Q: The target is a pentapeptide repeat-containing protein from Actinomadura.

Target sequence: MPDHGLMGTLARAVEQLGSAEMDVRLDGIDLLARLADNSPAPLEEAAEALTAFVRRRAPASRLDDRLISTAPRPRPKAGPQADVQAALTALGRMPRHCEHRGLNLSGLDLGRARLGGLNLSGAYLYLTELCDADLRHTNLRNAYLAYADLSGARLQGAILSRTILNRANLSGADLREADLHSTNLSSMILREVNLGGADLVGTDLRNARLDDVDLLDADLTGARLQGTVMTGVRGLTLDDLQLVAWTDEHTQVQERPAEPGFDPGGRDQAGRSTRPPSSS

Starting minibinder: SSKKDVEVKATLEDDDGNEIDVTVKATLDVGDPDSVKIVVVKAIIEPDEIDVLFGFLVSKGKVYVDVFARSDSDKNVDVKDVEVEIKDN

A model of the two together, with the target as the first chain:
Amino acid sequence: MPDHGLMGTLARAVEQLGSAEMDVRLDGIDLLARLADNSPAPLEEAAEALTAFVRRRAPASRLDDRLISTAPRPRPKAGPQADVQAALTALGRMPRHCEHRGLNLSGLDLGRARLGGLNLSGAYLYLTELCDADLRHTNLRNAYLAYADLSGARLQGAILSRTILNRANLSGADLREADLHSTNLSSMILREVNLGGADLVGTDLRNARLDDVDLLDADLTGARLQGTVMTGVRGLTLDDLQLVAWTDEHTQVQERPAEPGFDPGGRDQAGRSTRPPSSS
Amino acid sequence: SSKKDVEVKATLEDDDGNEIDVTVKATLDVGDPDSVKIVVVKAIIEPDEIDVLFGFLVSKGKVYVDVFARSDSDKNVDVKDVEVEIKDN
């Protein structure tokens, strides 16, 4: 049956996405990516088809708010299946136009996905699992990441300006040099997060808890820190913060302790032995 | 039936203490107690250029609503209050 040019080819590619055979699905994804790359005419339909494909194949489980908590979820052993990953890569490389609507990637299991350098600006990632995902240098400007699980994610150099991160889990994430200016991080729990060199200008951190967070060379100018509790932080003191940021009487900063084992007065005066390492 | 009309009124407050109301309506299918669905609706408040995201989570016949707002400017905006009304379709 002869095709009707780009739209006939598009229809065949979409049909391939429904195949039971992985290689056929991969062919369809590749064809959609090439159609979108070579012509603006099929771009929106290709994006919609690939988004629908990802949503069918990678829904997150346990999206109930009572089952989705700030506690860590079990980490996946592998990233998305090859076809899902190919579709995500194709979506993140598509050209953006002024008429582009945000990709609806909400409620998905994208743990360990490879999304580095992709353009996910404006994407809906509400309730999406992105634990251990590679998001280095990803454009997430204007993205909606509320309740997303970004635990352990690699976010170095990511553009997170104007993102909505309410109740997202960033525990263990690496945000070195990330652009977080004017971003709302209020009431978040940031455990073991690396924010070294991050742009936190005007960032809302009210009532957030920062535990074992690295803030060396981070720019907190104009940040809102009322009610913020920092324990074990590196790279700044309360005095530093009071010069540049908004604090109140509830703002607490406890710096990371000195290196273990370096103790100028290091004797237990009661004569008790130092405890052995607890790690084994 | 299984469809519900949901109306959400959010009251926002800017840095100057001004209140801004935004209302969205959605029709949600709540009939499958074993399914979990997410619906997102974006509203833009002009001329203030405020983006408001309404997140709906449908689970076990219940609807959960989350509202988030951000401003295109350097001004801050907070969600002060959310009122939800649900009617059978």
């Amino acid at each position: 049956m002869p095709d009707h040019g780009l739209m006939g080819t598009l229809a065949r590619a979409v049909e391939q996405l429904g195949s039971a055979e992985m290689d056929v699905r991969l062919d369809g994804i590749d064809l959609l990516a090439r159609l979108a790359d070579n012509s603006p005419a099929p771009l929106e339909e290709a994006a919609e088809a690939l988004t629908a494909f990802v949503r069918r194949r990678a829904p997150a489980s346990r999206l109930d708010d009572r089952l989705i908590s700030t506690a860590p979820r079990p980490r996946p052993k592998a990233g998305p299946q090859a076809d899902v990953q190919a579709a995500l890569t194709a979506l993140g490389r598509m050209p953006r136009h002024c008429e582009h609507r945000g990709l609806n990637l909400s409620g998905l299991d994208l743990g360990r996905a490879r999304l580095g350098g992709l353009n996910l600006s404006g994407a809906y990632l509400y309730l999406t699992e992105l634990c251990d995902a590679d998001l280095r240098h990803t454009n997430l400007r204007n993205a909606y990441l509320a309740y997303a699980d970004l635990s352990g994610a690699r976010l170095q150099g990511a553009i997170l300006s104007r993102t909505i991160l309410n109740r997202a889990n960033l525990s263990g994430a690496d945000l070195r040099e990330a652009d977080l200016h004017s971003t709302n991080l209020s009431s978040m729990i940031l455990r073991e997060v690396n924010l070294g060199g991050a742009d936190l200008v005007g960032t809302d951190l009210r009532n957030a808890r920062l535990d074992d967070v690295d803030l060396l060379d981070a720019d907190l100018t104009g940040a809102r820190l009322q009610g913020t509790v920092m324990t074990g932080v590196r790279g700044l003191t309360l005095d530093d913060l009071q010069l540049v940021a908004w604090t109140d009487e509830h703002t607490q900063v406890q710096e990371r302790p000195a290196e273990p084992g370096f103790d100028p007065g290091g004797r237990d005066q009661a004569g008790r032995s130092t405890r052995p390492p607890s790690s084994s | 039936s299984s469809k519900k009309d949901v109306e959400v009124k959010a009251t926002l407050e800017d840095d100057d203490g001004n209140e801004i109301d935004v209302t969205v309506k959605a029709t949600l299918d709540v009939g499958d107690p074993d399914s979990v669905k997410i619906v997102v609706v974006k509203a833009i408040i002009e001329p203030d250029e405020i983006d408001v995201l309404f997140g709906f989570l449908v689970s076990k016949g219940k609807v959960y609503v989350d509202v988030f707002a951000r401003s295109d400017s350097d001004k801050n905006v907070d969600v002060k209050d959310v009122e939800v009304e649900i009617k059978d379709n």

All structures and binding outcomes here come from computation rather than measurement.

The first trial is L53F. The binder's L53, on strand 4, rests against target Y124 and Y144. What happens?

A: The substitution is predicted to strengthen binding and becomes the reference. F53 keeps both tyrosines and also reaches target Y126, while binder D15 gains a salt bridge to target R224. A broad ring probably suits this aromatic patch better than leucine does.

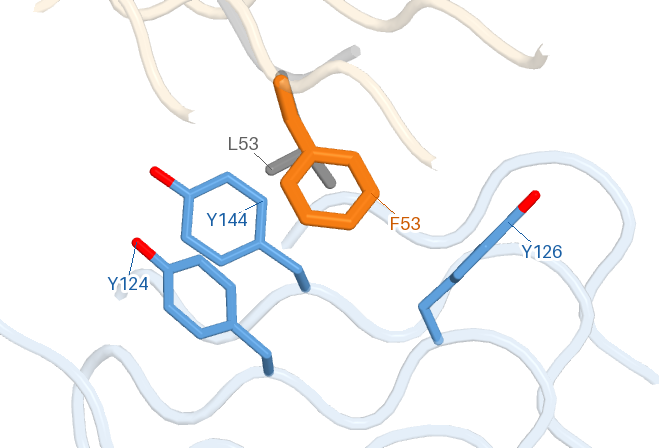
L53F is shown with the old side chain in gray, the new one in orange, and target Y124, Y126 and Y144 in blue. Each close-up shows one of several predicted models, with close polar atoms joined by dashes; a bond that most other predictions lack is treated as absent in the text.

Q: Binder R70, on strand 5, hydrogen-bonds to target Y144 and the backbones of N142 and R162, though it lies near R162's positive charge. What does R70F do?

A: It is predicted to weaken binding, so R70 stays. F70 touches only target R162, and binder S71 loses its backbone hydrogen bond to that residue. The lost bonds apparently outweigh any relief from charge repulsion.

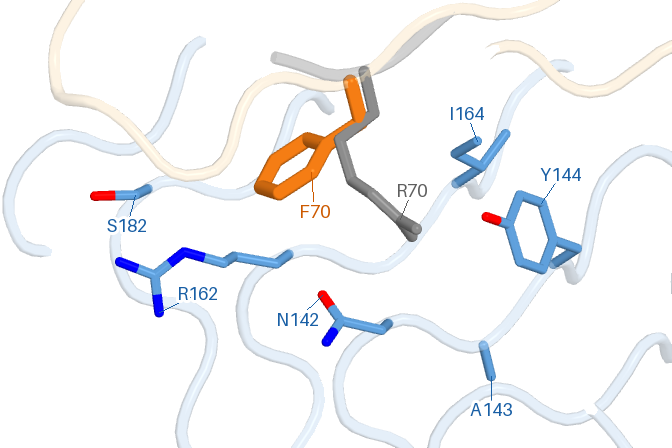
R70F is shown with target N142, Y144, R162 and I164.

Q: Binder F53 lies against target Y124, Y126 and Y144. What about adding a hydroxyl with F53Y?

A: That is predicted to destabilize the complex, and F53 remains. Y53 exchanges target Y126 for I164. Binder V40 and F68 gain contacts, but R70 loses target Y144. Accommodating the hydroxyl may disturb the neighboring side chains.

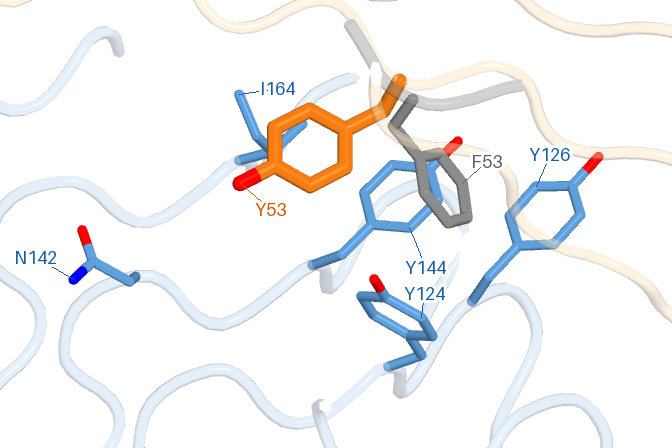
F53Y is shown among target Y124, Y126, Y144 and I164.

Q: Next come I38F, D66E and F68V together. Binder I38, on strand 3, touches target L63, S106, Y126 and L127. On binder strand 5, D66 hydrogen-bonds to target Y126 and touches Y147, while F68 covers target A146, Y147, I164 and N166. How do they fare?

A: Binding is predicted to weaken greatly, and none is kept. F38 adds target G107, E66 bonds to target Y147 instead, and V68 retains only target I164 and N166. Binder F53 also loses target Y124 and Y126. Removing the ring at 68 could be costly, but the effects cannot be separated.

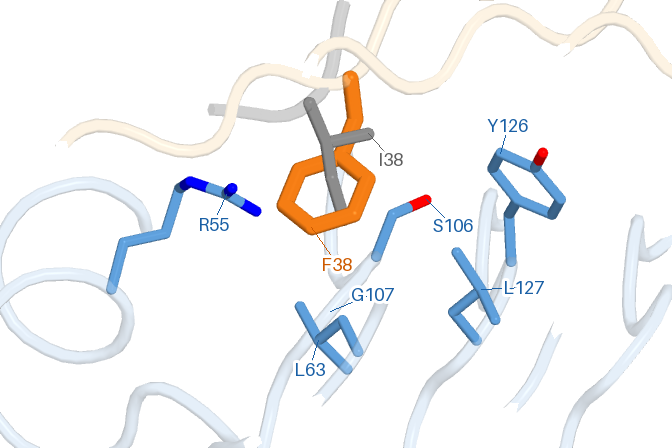
I38F is shown with target L63, S106, G107, Y126 and L127.

Q: Binder G55, on strand 4, makes a backbone hydrogen bond to target Y126. What follows from G55S?

A: It is predicted to stabilize the complex and joins F53 in the reference. S55 nestles against target Y126 and Y144 and hydrogen-bonds to Y144, which loses its bond to binder R70. Binder F53 trades target Y126 for I164. Serine seems to fill a small gap while offering a polar partner to a tyrosine.

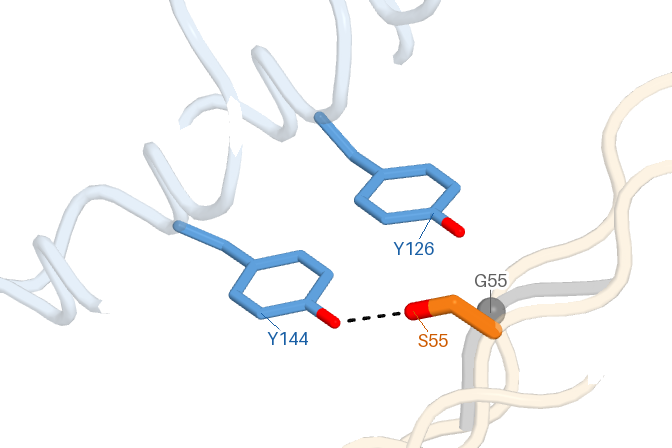
G55S is shown beside target Y126 and Y144.

Q: V36, in a binder loop, only grazes target L63. What about V36D?

A: A large predicted weakening of binding leaves the reference unchanged. D36 merely brushes target L67 and I68. Such faint contacts do not explain the loss.

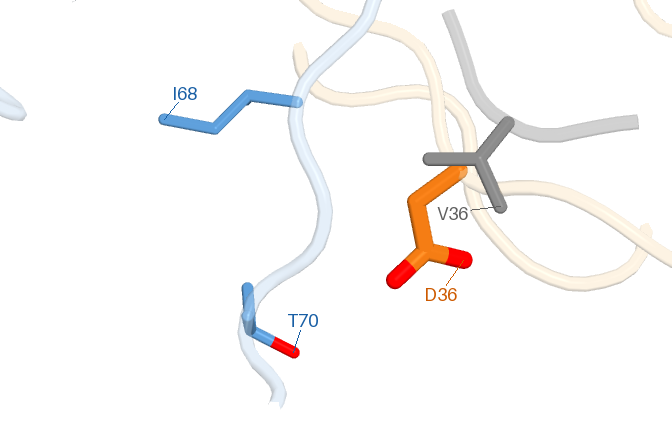
V36D is shown near target I68 and T70, with the old binder overlaid on the new pose.

Q: Suppose that same V36D, beside target L63, comes with K4L and D29P. Binder K4 and D29, on strands 1 and 2, have no lasting target contact. What then?

A: Predicted binding is about level with the reference, which stays. D36 now touches target L63 and hydrogen-bonds to its backbone, despite the negative target D64 nearby. Binder L4 and P29 remain off the interface. They may alter how the loop sits, so the cost of aspartate here appears to depend on context.

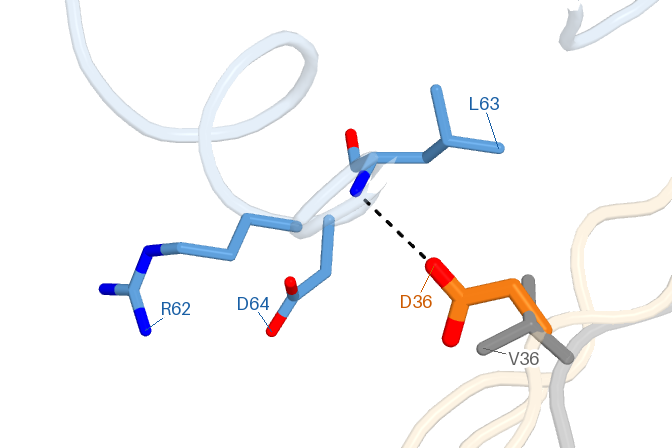
V36D is shown with target R62, L63 and D64.

Q: Binder F53 now contacts target Y124, Y144 and I164. How does F53N do?

A: It is predicted to destabilize the complex severely and is dropped. N53 still touches the tyrosines but misses I164, and binder V40 and S55 both lose target Y144. A small amide probably cannot support this cluster as the nonpolar ring does.

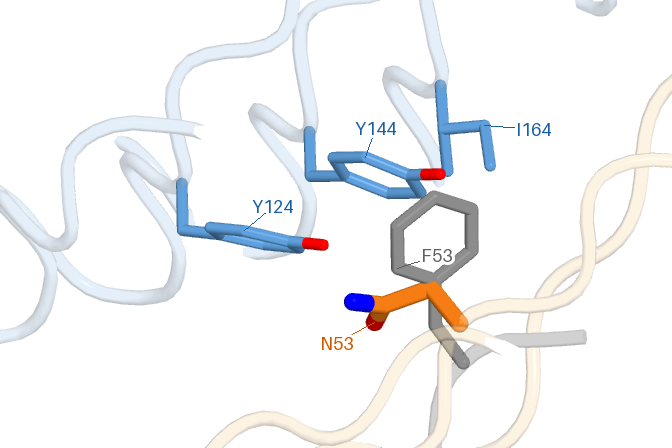
F53N is shown against target Y124, Y144 and I164.

Q: What about V40T, F53L and S55G together? Binder V40, on strand 3, touches target Y124, Y126 and Y144, the patch that binder F53 and S55 share.

A: The set is predicted to weaken binding sharply, so the reference holds. T40 and G55 make only glancing contact, L53 misses target I164, and the serine's hydrogen bond disappears. Undoing both earlier gains likely loosens the packing, though threonine's own share is unknown.

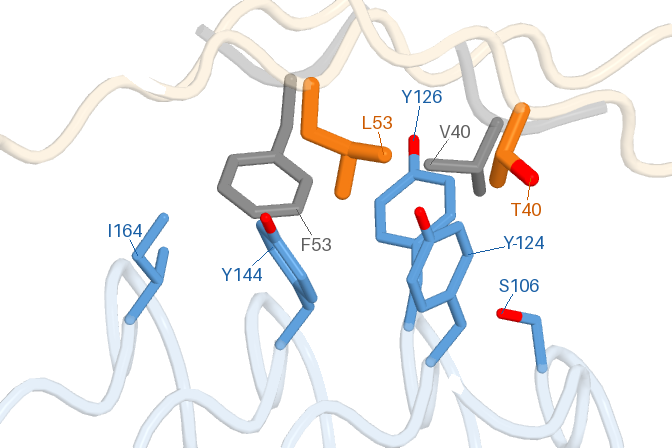
F53L and V40T are shown with target S106, Y124, Y126, Y144 and I164.

Q: Binder I38 sits against target L63, S106, Y126 and L127. What does I38M give?

A: The complex is predicted to be much less stable, and I38 stays. The binder shifts, with M38 leaving target L63 and S106 and reaching Y147. Binder V40 and F53 both lose target Y124. Compact, branched isoleucine may seat the sheet better than flexible methionine.

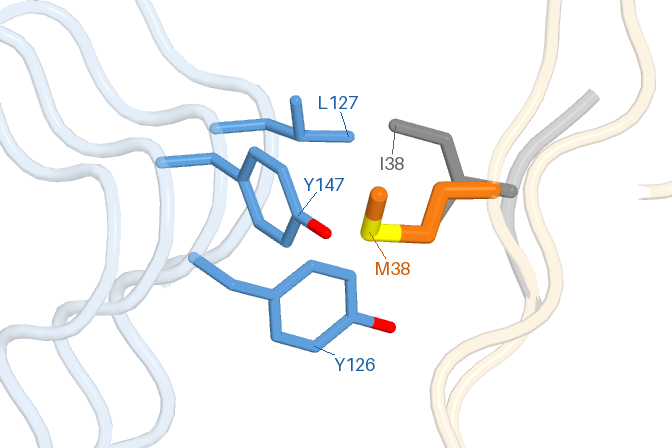
I38M is shown with target Y126, L127 and Y147, with the old binder overlaid on the new pose.

Q: Binder E85, on strand 6, makes no consistent contact with the target. Does reversing its charge with E85K matter?

A: Predicted binding is essentially unchanged, and the substitution is not kept. K85 also finds no partner, which probably explains the tolerance.

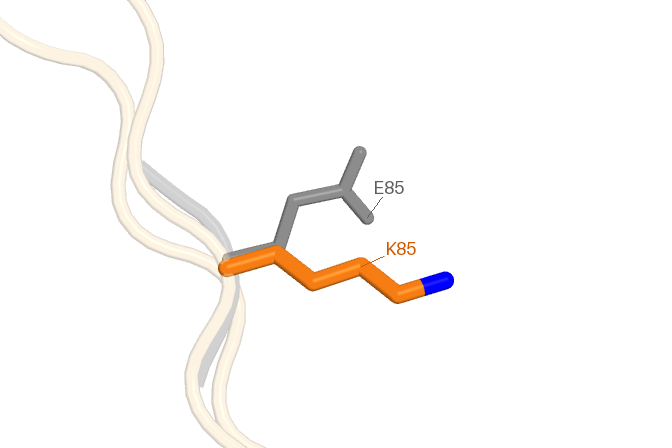
E85K is shown with no target residue near enough to draw.

Q: Binder D66 touches target Y126 and hydrogen-bonds to it. What happens with D66P?

A: The complex is predicted to be about as stable as before, so D66 remains. P66 leans on target Y147, and binder S55 gains a backbone hydrogen bond to target Y126. These may offset the lost bond and some lost packing by binder I38 and F68.

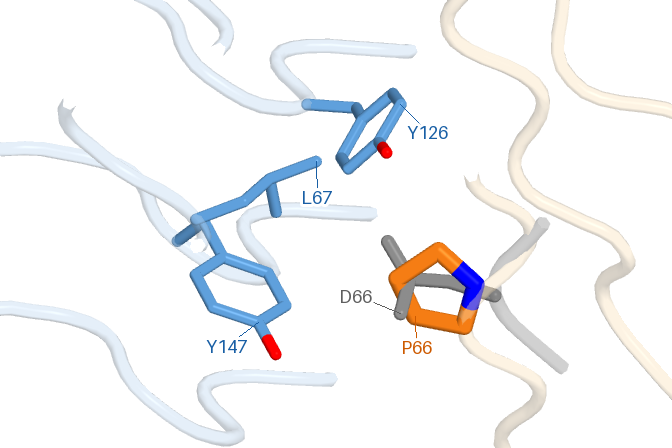
D66P is shown near target L67, Y126 and Y147.

Q: In this reference, binder R70 no longer bonds to target Y144, but still touches I164 and bonds to the N142 and R162 backbones. How does R70F fare here?

A: It is predicted to weaken binding greatly and is again set aside. No reliable pose emerges, so its contacts cannot be described. Phenylalanine's inability to replace those hydrogen bonds is a plausible reason in both trials.

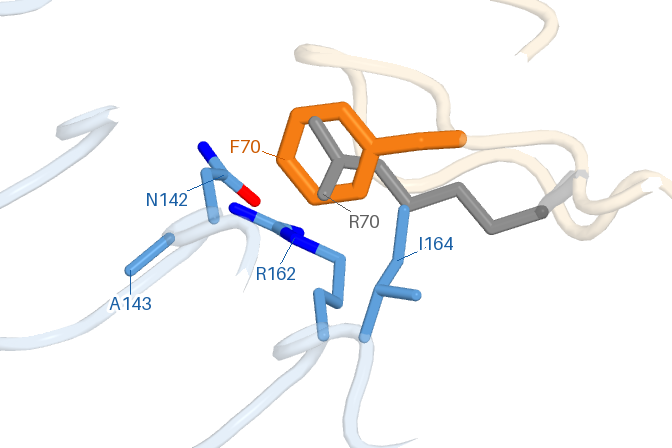
R70F is shown with target N142, A143, R162 and I164.

Q: Next are D72E, N76L and K87T. Among the binder's loop residues, D72 forms a salt bridge with target R162, and N76 hydrogen-bonds to target D204. Binder K87, on strand 6, has no regular partner. What is the result?

A: Together they are predicted to strengthen binding, and all three enter the reference. E72 has a backbone hydrogen bond to target R162 in place of the salt bridge, L76 lies against target D204, R206 and R224, and T87 stays off the interface. Leucine may benefit from the nonpolar stretches of those charged side chains, but this trial isolates no single substitution.

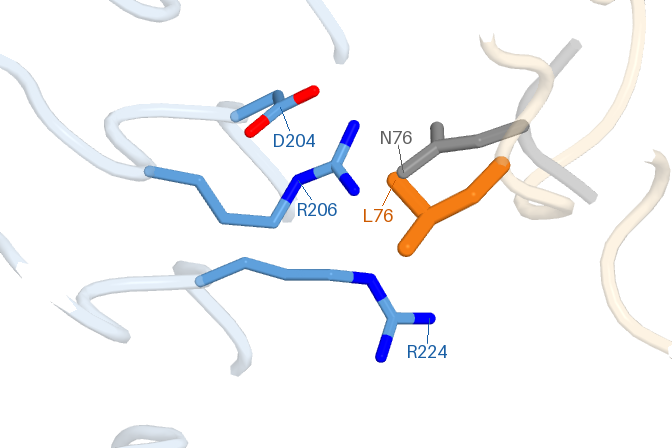
N76L is shown with target D204, R206 and R224.

Q: Binder F68 spans target Y144, A146, Y147, I164 and N166. What does F68Y do?

A: It is predicted to destabilize the complex markedly, so F68 stays. The binder moves, Y68 keeps only target N166, and binder V40 loses target Y124 and Y126. The site may have no room for the hydroxyl.

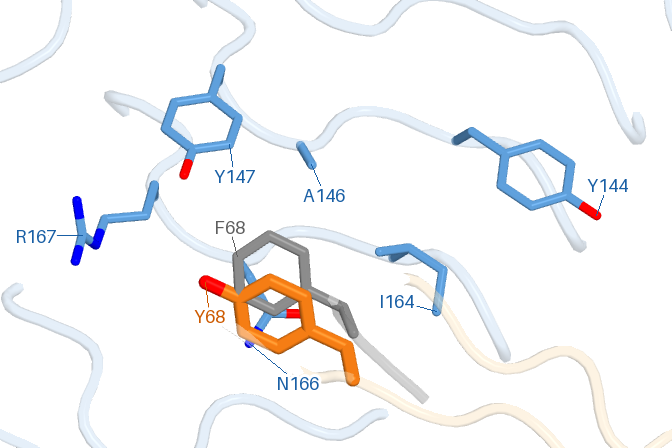
F68Y is shown among target Y144, A146, Y147, I164 and N166.

Q: Binder L76 rests on target D204, R206 and R224. And L76K?

A: Weaker binding is predicted, and leucine is retained. K76 gives up that packing and brings a positive charge near target R224, while binder D78 loses its salt bridge to target R206. Repulsion and lost packing probably both contribute.

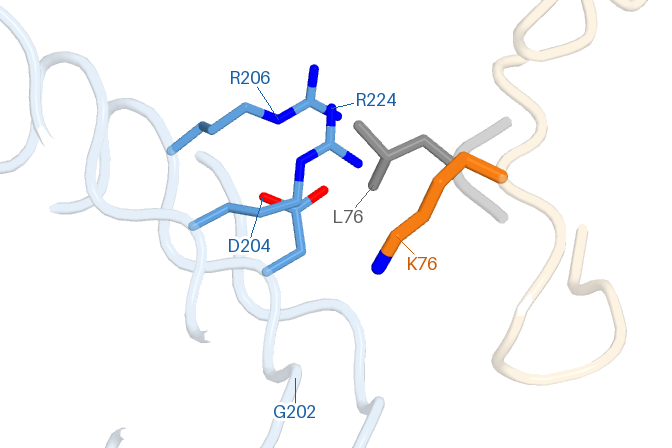
L76K is shown beside target D204, R206 and R224.

Q: Binder D78, on strand 6, pairs with target R206 but lies close to the negative target D204. What about D78W?

A: It is predicted to weaken binding substantially and is not adopted. W78 finds no stable contact, the binder shifts, and its I38 and V40 lose some packing. The salt bridge likely helps position this edge of the sheet, though tryptophan's bulk may also interfere.

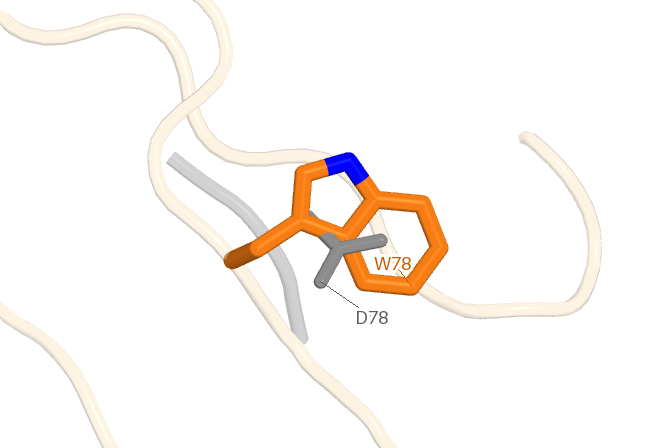
D78W is shown with the old binder overlaid on the new pose and no target residue near enough to draw.

Q: Which design is best overall?

A: The one carrying L53F, G55S, D72E, N76L and K87T. It is predicted to bind far more strongly than the start, and its interface is modelled with confidence.

Final sequence: SSKKDVEVKATLEDDDGNEIDVTVKATLDVGDPDSVKIVVVKAIIEPDEIDVFFSFLVSKGKVYVDVFARSESDKLVDVKDVEVEITDN

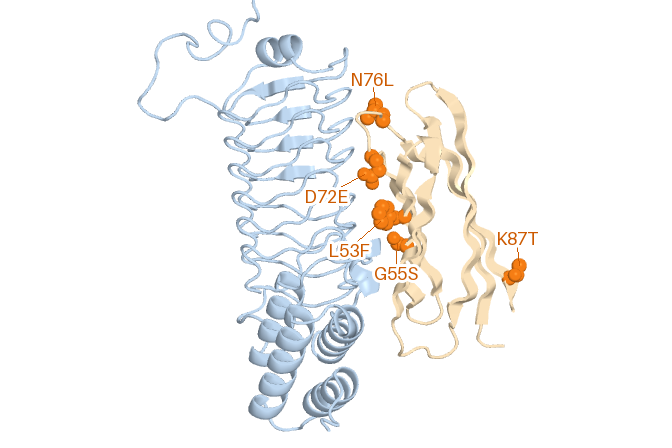
The final complex is shown with the target in pale blue, the binder in pale orange, and side chains that differ from the start as orange spheres.

Q: What does this target want from a binder?

A: The predictions favor a sheet fitted closely to target Y124, Y126, Y144 and Y147. On the binder, that means branched I38 and V40, phenylalanine at 53 and 68, and a small hydrogen-bonding serine at 55. Around this center, they favor binder R70 bonding to the target backbone, leucine over lysine at 76, and binder D78 paired with target R206.

They disfavor hydroxyls on either phenylalanine, smaller residues at 53, methionine at 38, aspartate at 36 on its own, and aromatic replacements for binder R70 or D78. Binder positions 66 and 85 tolerate proline and lysine respectively, but at 38, 53 and 68 even conservative substitutions are predicted to weaken binding.